The target is a NinB family protein from Methylophaga, possibly a single domain of it.

Target sequence: MNTETFHISTPVTRANCIAFISQIDDPNAIVVIKNKKETRSAAQLRLKWVWMGVLQKERAGFEGRNREGWNRYFKGKYIRPILLDQDEQYHEFFTNADRMLEQAPDDETRKWAINTFLDAIKTEWLNVKNMHEFMTLIDRYCTHQFQISLPVPNDLGWAYGREVKS

Starting binder sequence: MKEDEKDEEEESSEEDDDEKDEKYDEYLDRIKIAIKAFEKSKSGGSEKSKKLRKEMLKALKAFLRIVEGRVE

Modelled complex:
Amino acid sequence: MNTETFHISTPVTRANCIAFISQIDDPNAIVVIKNKKETRSAAQLRLKWVWMGVLQKERAGFEGRNREGWNRYFKGKYIRPILLDQDEQYHEFFTNADRMLEQAPDDETRKWAINTFLDAIKTEWLNVKNMHEFMTLIDRYCTHQFQISLPVPNDLGWAYGREVKS
Amino acid sequence: MKEDEKDEEEESSEEDDDEKDEKYDEYLDRIKIAIKAFEKSKSGGSEKSKKLRKEMLKALKAFLRIVEGRVE
């Protein structure tokens, strides 16, 4: 049972939704219209998790990371410089984290600190521009390292890629 | 004769237990100072900024609890 979802935010998406409905022959089909007020940042976040799910599936025979493991991996690689450019408030947080890491009395404690801080850092902290940058880095990495083209579902295209069109 | 005196070599591999405890106590104090400094720093005025700082503070305190458990 496949459910199709359209976000009617552009003329193209509206037209696609109308065409899809026009093709329905199933007399038991139900069309649900919802007033879903999803922000661009929330839609970007959903898309990121779609990408983490793709990686969990496509890389199951390799690294074997689940979605959360992939999210942690990319946060560890990319998120810090992006957050530091976004707001001075993050500078204070990372300065404290660095101090705790540098002063750790052994490698086990340093590992605990790294894991604790990576788990606490949320990609929701990124604004729309910086989330796009973060996701662009993820997409580029997956293309280069894995030859994986990360998908953009029909209800998420409006939130991704269009912001960079001036 | 031999057994009486030389078991100490294996125990000496643990001779820095007191030094480890002192290192962890010092580390714990430094973490507490860092957390207090973070708490005293001024946050932005928005509710979103205040929620963000609360999450950051939780992360710092969660690590503090890990270190505390180590020195007990």

All structures here are computed models of target and binder, and the binding outcomes are predictions drawn from them, not measurements.

## Trial 1: Positions 31 and 56

The binder changes I to V at position 31, in its first helix, and M to I at position 56, in its second. By the model, it is less likely to bind than the starting design. Neither version settles into a reliable position on the target, so contacts cannot explain the difference. The starting design remains the running best.

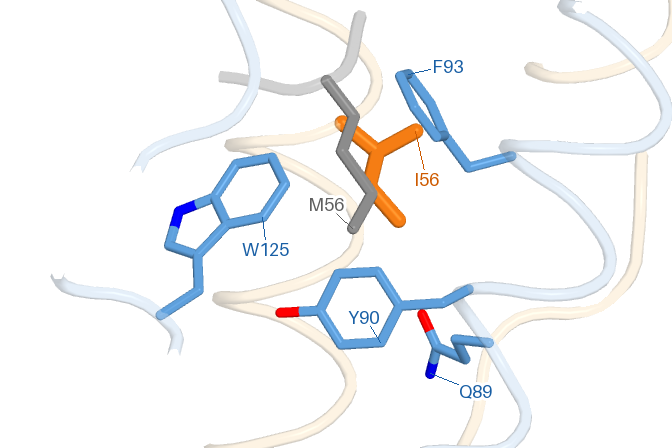
M to I at binder position 56 near target Q89, Y90, F93 and W125, with the old side chain gray, the new one orange and target residues blue. These views use one predicted model apiece and draw its polar contacts as dashes; some don't hold up in repeat predictions, and the text doesn't count them.

## Trial 2: Positions 52 and 60

Changing L to Y at position 52 and L to K at position 60 makes the binder less likely to bind, by the model. The second helix trades two aliphatic side chains for an aromatic ring and a positive charge. Placement on the target is still uncertain, and the two effects cannot be separated. Both leucines stay.

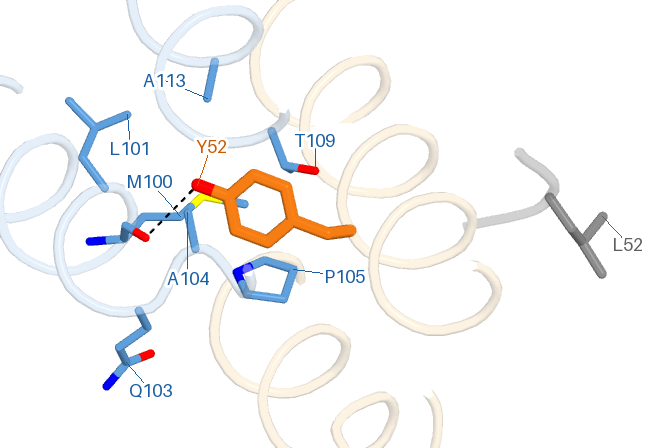
L to Y at binder position 52, with the old binder laid onto the new pose, near target M100, L101, Q103 and T109.

## Trial 3: Position 66

With I to F at position 66, the model finds the binder more likely to bind. The complex now takes a defined shape, with F66, in the second helix, resting against target T109 and W112. A broad aromatic ring plausibly covers the tryptophan surface better than a branched isoleucine can. This variant becomes the running best.

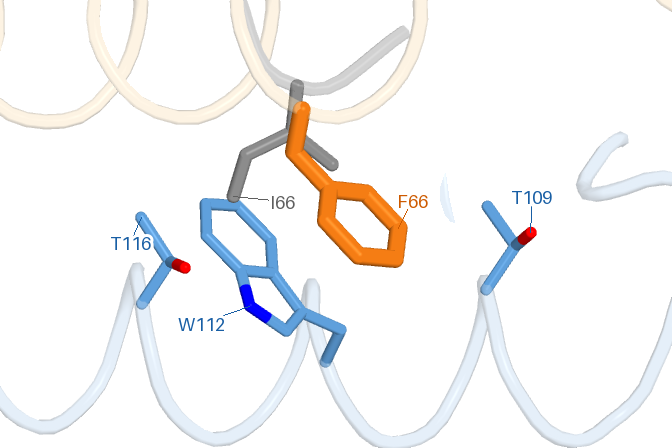
I to F at binder position 66, beside target T109, W112 and T116.

## Trial 4: Position 27

The change is Y to W at position 27, and the predicted result is a binder far less likely to bind. Y27, in the first helix, hydrogen bonds to the backbone of target M100 and nestles among M100, Q103, A104, P105 and T109. With tryptophan there is no dependable pose. The larger ring lacks the hydroxyl and probably fits this niche poorly, so Y27 stays.

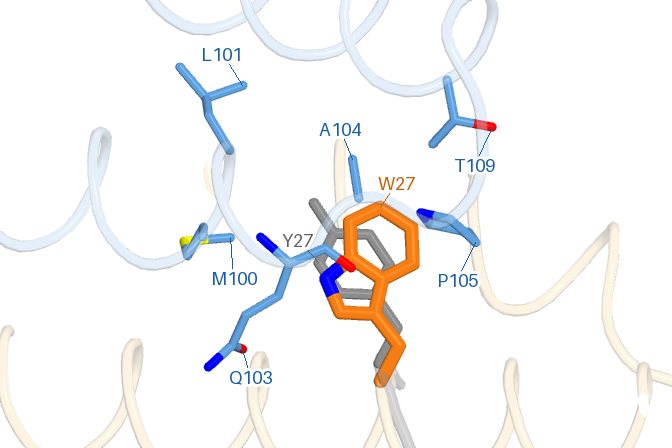
Y to W at binder position 27, among target M100, Q103, A104, P105 and T109.

## Trial 5: Position 60

Made on its own, L to K at position 60 leaves the binder much less likely to bind, by the model. L60 lies against target M100 and F117, both nonpolar, and the lysine variant loses its defined placement. Burying a charge there would mean stripping away its water with little in return, a likely reason for the drop. Leucine is kept.

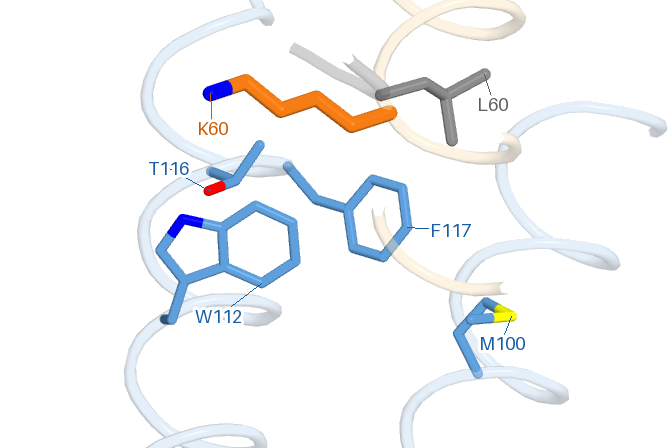
L to K at binder position 60, near target M100, W112, T116 and F117.

## Trial 6: Position 49

After S to E at position 49, the model rates the binder less likely to bind. S49, in the second helix, makes a hydrogen bond to target Q89; with glutamate, the binder's position becomes uncertain. The longer, charged side chain may be unable to reproduce the close approach of a small hydroxyl. The running best keeps serine.

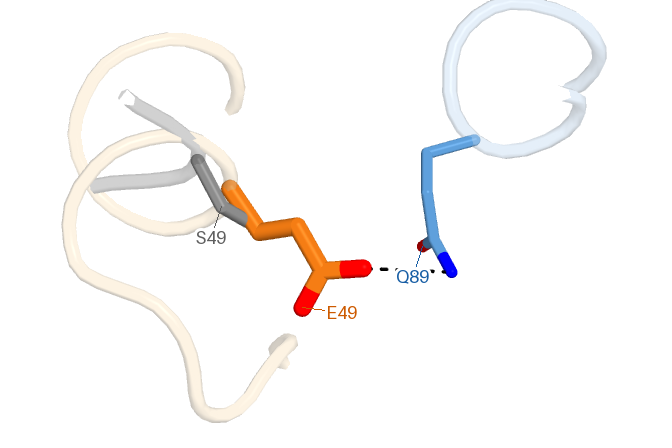
S to E at binder position 49, next to target Q89.

## Trial 7: Positions 12 and 37

This trial combines S to A at position 12 with A to E at position 37. The variant is predicted to be less likely to bind. Neither S12, in a loop, nor A37, in the first helix, has a lasting contact with the target, yet the complex becomes poorly defined. Contacts do not account for this, and both changes are dropped.

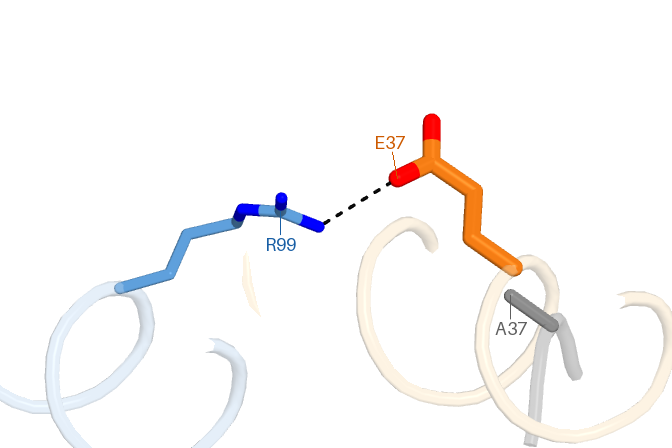
A to E at binder position 37, near target R99.

## Trial 8: Position 70

Changing R to Q at position 70 gives a binder that is less likely to bind, by the model. R70, late in the second helix, forms salt bridges with target D106 and E108 and a hydrogen bond to T109. The variant cannot be placed reliably. Glutamine can hydrogen bond but is shorter and neutral, which suggests that this acidic patch favors a long, positive partner. R70 is retained.

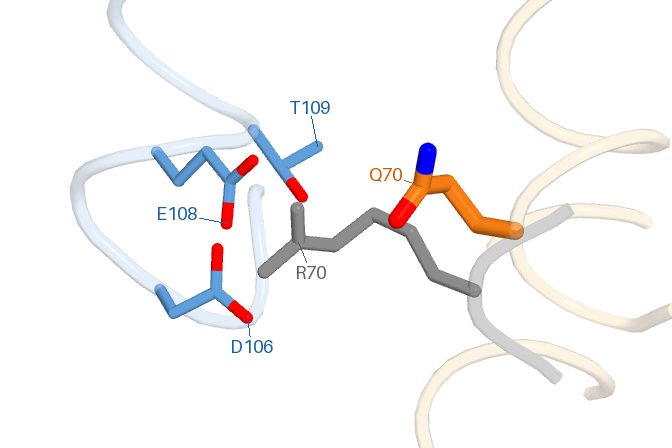
R to Q at binder position 70, facing target D106, E108 and T109.

## Trial 9: Position 55

With E to D at position 55, the binder is less likely to bind in the model. E55, in the second helix, leans on target W125, whereas the aspartate variant has no settled pose. The charge is the same, so the missing methylene may matter: aspartate offers the ring less nonpolar surface and is also a poorer helix former. Glutamate stays.

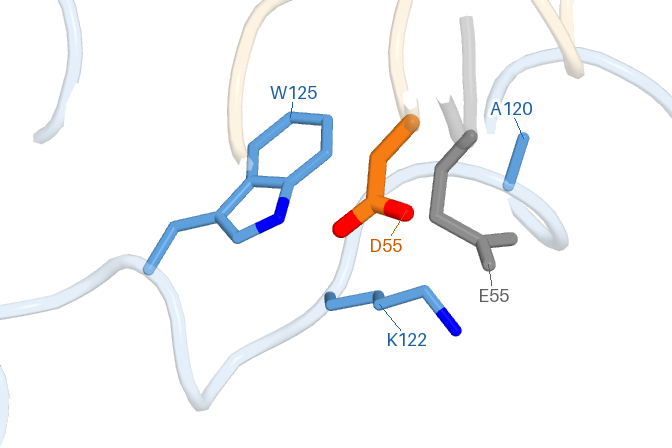
E to D at binder position 55, near target A120, K122 and W125.

## Trial 10: Positions 9 and 11

The changes are E to K at position 9 and E to L at position 11, and the model judges the variant far less likely to bind. Both glutamates lie in the acidic loop near the binder's N terminus and make no consistent contact with the target. The pose becomes uncertain for reasons the contacts do not reveal. Neither change is carried forward.

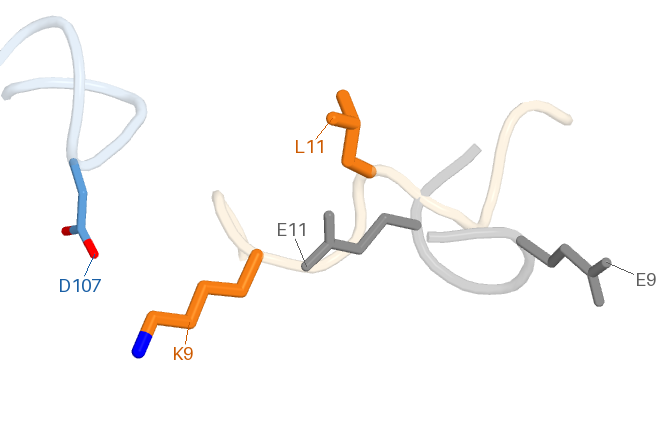
E to K at binder position 9 and E to L at position 11, with the variant laid onto the earlier pose and target D107 drawn.

## Trial 11: Positions 3 and 11

Pairing E to W at position 3 with E to L at position 11 yields a binder less likely to bind, by the model. Two loop charges with no regular target partner give way to hydrophobic side chains, and the complex loses its definition. Again there is no direct contact to explain the result. The running best is unchanged.

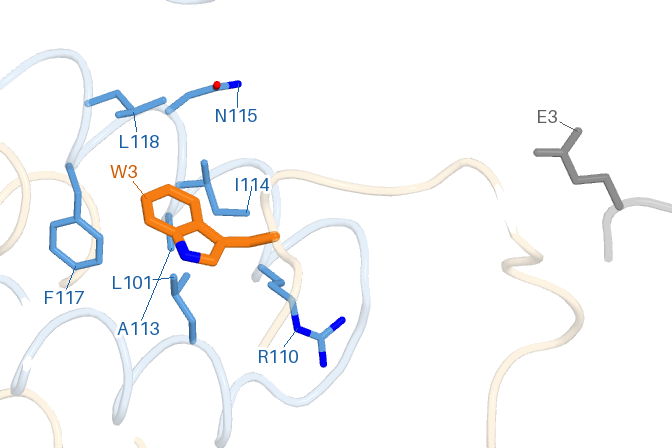
E to W at binder position 3, with the variant laid onto the earlier pose, near target L101, I114, F117 and L118.

## Trial 12: Positions 31 and 67

The binder changes I to L at position 31 and V to A at position 67. In the model it becomes much less likely to bind. I31 only grazes target M100, and V67 only brushes T109, yet the variant finds no clear placement. Such light contacts hardly explain so large a drop; the fit between the binder's own helices may be involved. Both changes are set aside.

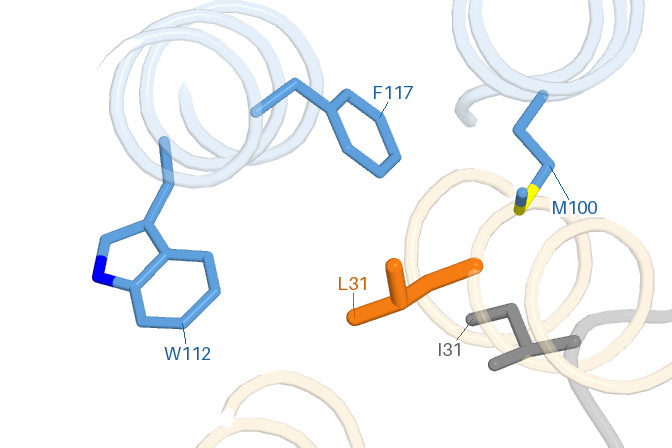
I to L at binder position 31, with the variant laid onto the earlier pose, near target M100, W112 and F117.

## Trial 13: Position 24

By the model, Y to F at position 24 makes the binder less likely to bind. Y24, in the first helix, sets its ring against target P105 and hydrogen bonds to D106. Phenylalanine keeps the ring, but the pose is no longer dependable. Since only the hydroxyl is removed, the bond to D106 is the probable loss. Y24 stays.

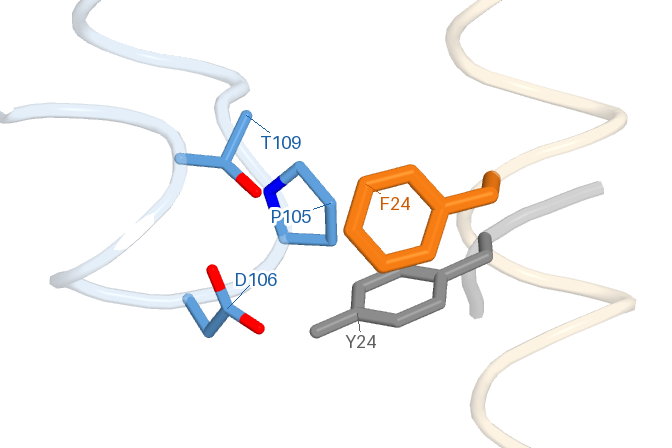
Y to F at binder position 24, beside target P105, D106 and T109.

## Trial 14: Positions 34 and 38

Two changes go into the first helix, A to M at position 34 and F to N at position 38. The model now finds the binder more likely to bind. Where A34 only skims target M100, the longer M34 lies against both N96 and M100. Position 38 has no persistent target contact before or after.

Elsewhere, binder I31 closes on target M100, L52 meets Q89, and K48 gains a salt bridge with D87, while F66 and R70 lose their contacts with T109. Methionine may fill a gap, and asparagine may help by replacing an unused hydrophobic ring, but neither is tested alone. The pair enters the running best.

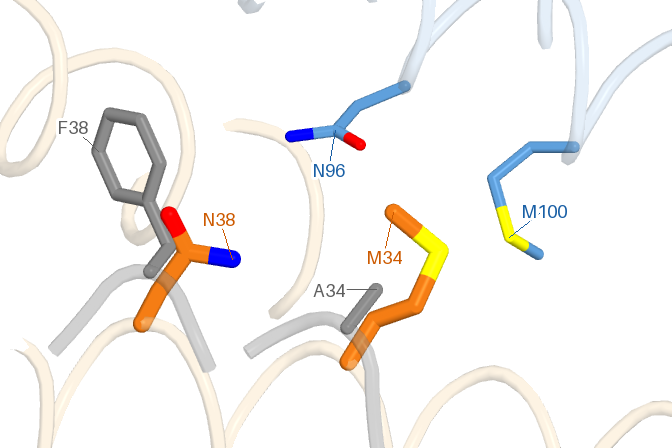
A to M at binder position 34 and F to N at position 38, with target N96 and M100.

## Trial 15: Position 52

With L to A at position 52, the binder is predicted to be less likely to bind. L52 touches target Q89, Y90 and W125; alanine keeps the aromatic neighbors but no longer reaches Q89. Binder K48 also loses its salt bridge with target D87. New contacts from binder S49 to Q89 and from E55 to K122 apparently do not make up for these losses. Leucine, which seems to fill the site better, is kept.

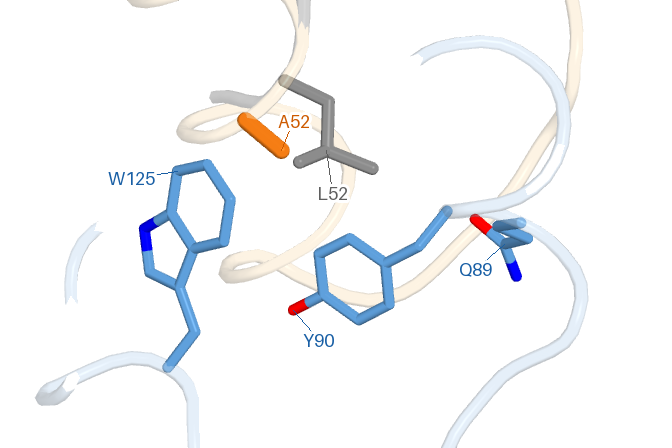
L to A at binder position 52, against target Q89, Y90 and W125.

## Trial 16: Position 63

Changing F to L at position 63 makes the binder far more likely to bind, by the model. F63, in the second helix, contacts target T109, W112 and A113. Leucine keeps W112 and A113 and exchanges T109 for F117.

Binder A62 now meets target W112, F66 regains T109 and M34 extends to R99, although I31 eases away from M100. The smaller, still hydrophobic side chain probably lets the helix seat more snugly. This design becomes the running best.

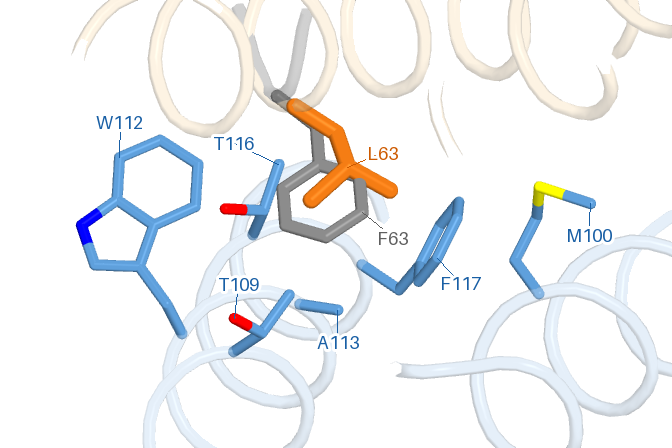
F to L at binder position 63, among target T109, W112, A113 and F117.

## Trial 17: Position 11

Tried alone, E to L at position 11 leaves the binder about as likely to bind as the running best, by the model. Neither side chain engages the target consistently, and binder A62 loses its contact with target W112. The change is not adopted. Because the background now differs, this result does not settle its role in trials 10 and 11.

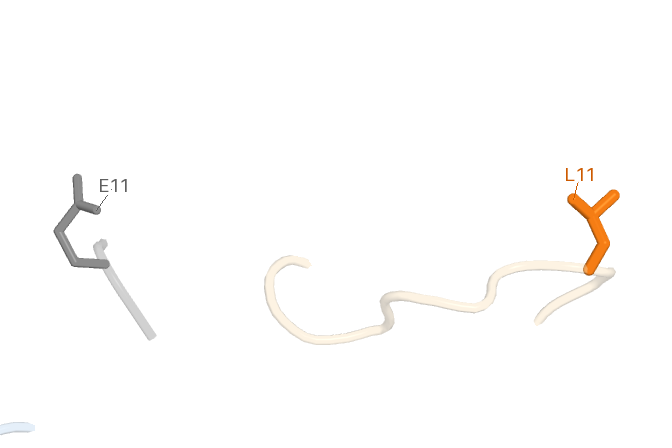
E to L at binder position 11, with the old binder laid onto the new pose and no target residue close enough to draw.

## Trial 18: Position 3

With E to W at position 3, the model sees essentially no change in how likely the binder is to bind. E3 has no stable target partner, whereas W3 lies against target F94, A97, L101, F117, L118 and I121 and hydrogen bonds to D98. Binder M1 also reaches target L101 and E102, and M56 reaches A97.

Meanwhile, binder A62 loses target W112 and L63 loses F117. Those losses, or the cost of pinning down a loop, may offset the added surface. E3 stays.

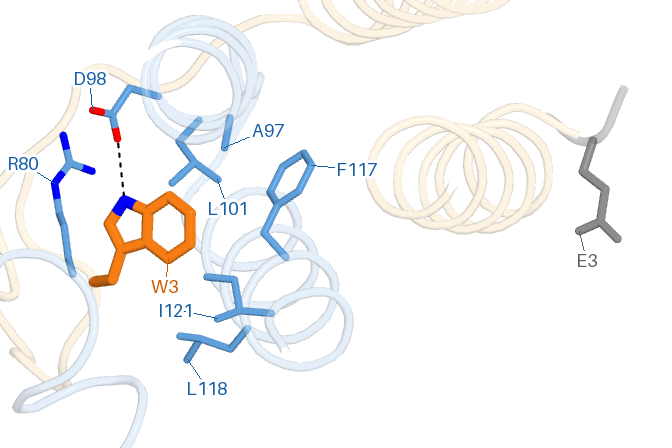
E to W at binder position 3, with the old binder laid onto the new pose, among target A97, D98, L101, F117, L118 and I121.

## What the target favors

The best design overall comes from trial 16. It carries A to M at position 34, F to N at position 38, F to L at position 63 and I to F at position 66. By the model, it is far more likely to bind than the starting design and has a well-defined interface.

Final binder sequence: MKEDEKDEEEESSEEDDDEKDEKYDEYLDRIKIMIKANEKSKSGGSEKSKKLRKEMLKALKALLRFVEGRVE

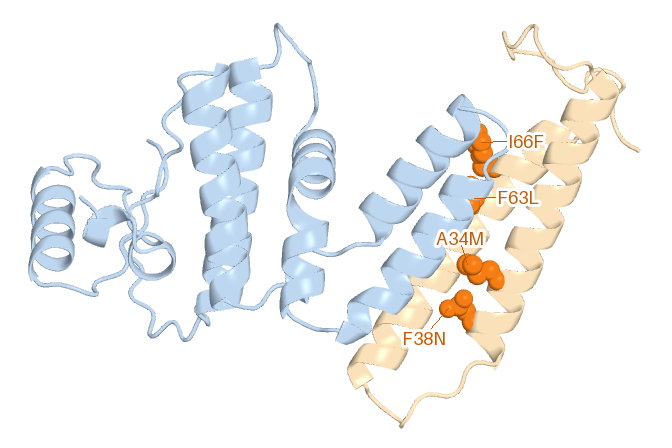
The whole final complex, with the target pale blue, the binder pale orange and the side chains that differ from the start as orange spheres.

The predictions favor a nonpolar center, with the binder's second helix covering target F93, M100, W112, A113 and F117 through M56, A59, L60, A62, L63 and F66. Size matters position by position: leucine is preferred to phenylalanine at 63, and phenylalanine to isoleucine at 66. Earlier in that helix, L52 and E55 have the length to cover the patch around target W125.

On the first helix, the predictions favor tyrosine at binder positions 24 and 27, each combining ring contacts with a hydrogen bond, to target D106 and the M100 backbone respectively. M34 lies across target N96, R99 and M100, though its benefit is seen only together with N38.

At the rim, positive binder side chains meet the target's acids: R70 with D106 and E108, K48 with D87, and R53 with E92. Of these, only R70 is tested directly.

The predictions argue against lysine at binder position 60, tryptophan at 27, glutamate at 49, shorter side chains at 52 and 55, and removal of the Y24 hydroxyl or the R70 charge. They show no advantage in adding hydrophobic residues to the N-terminal loop, even when these make new contacts.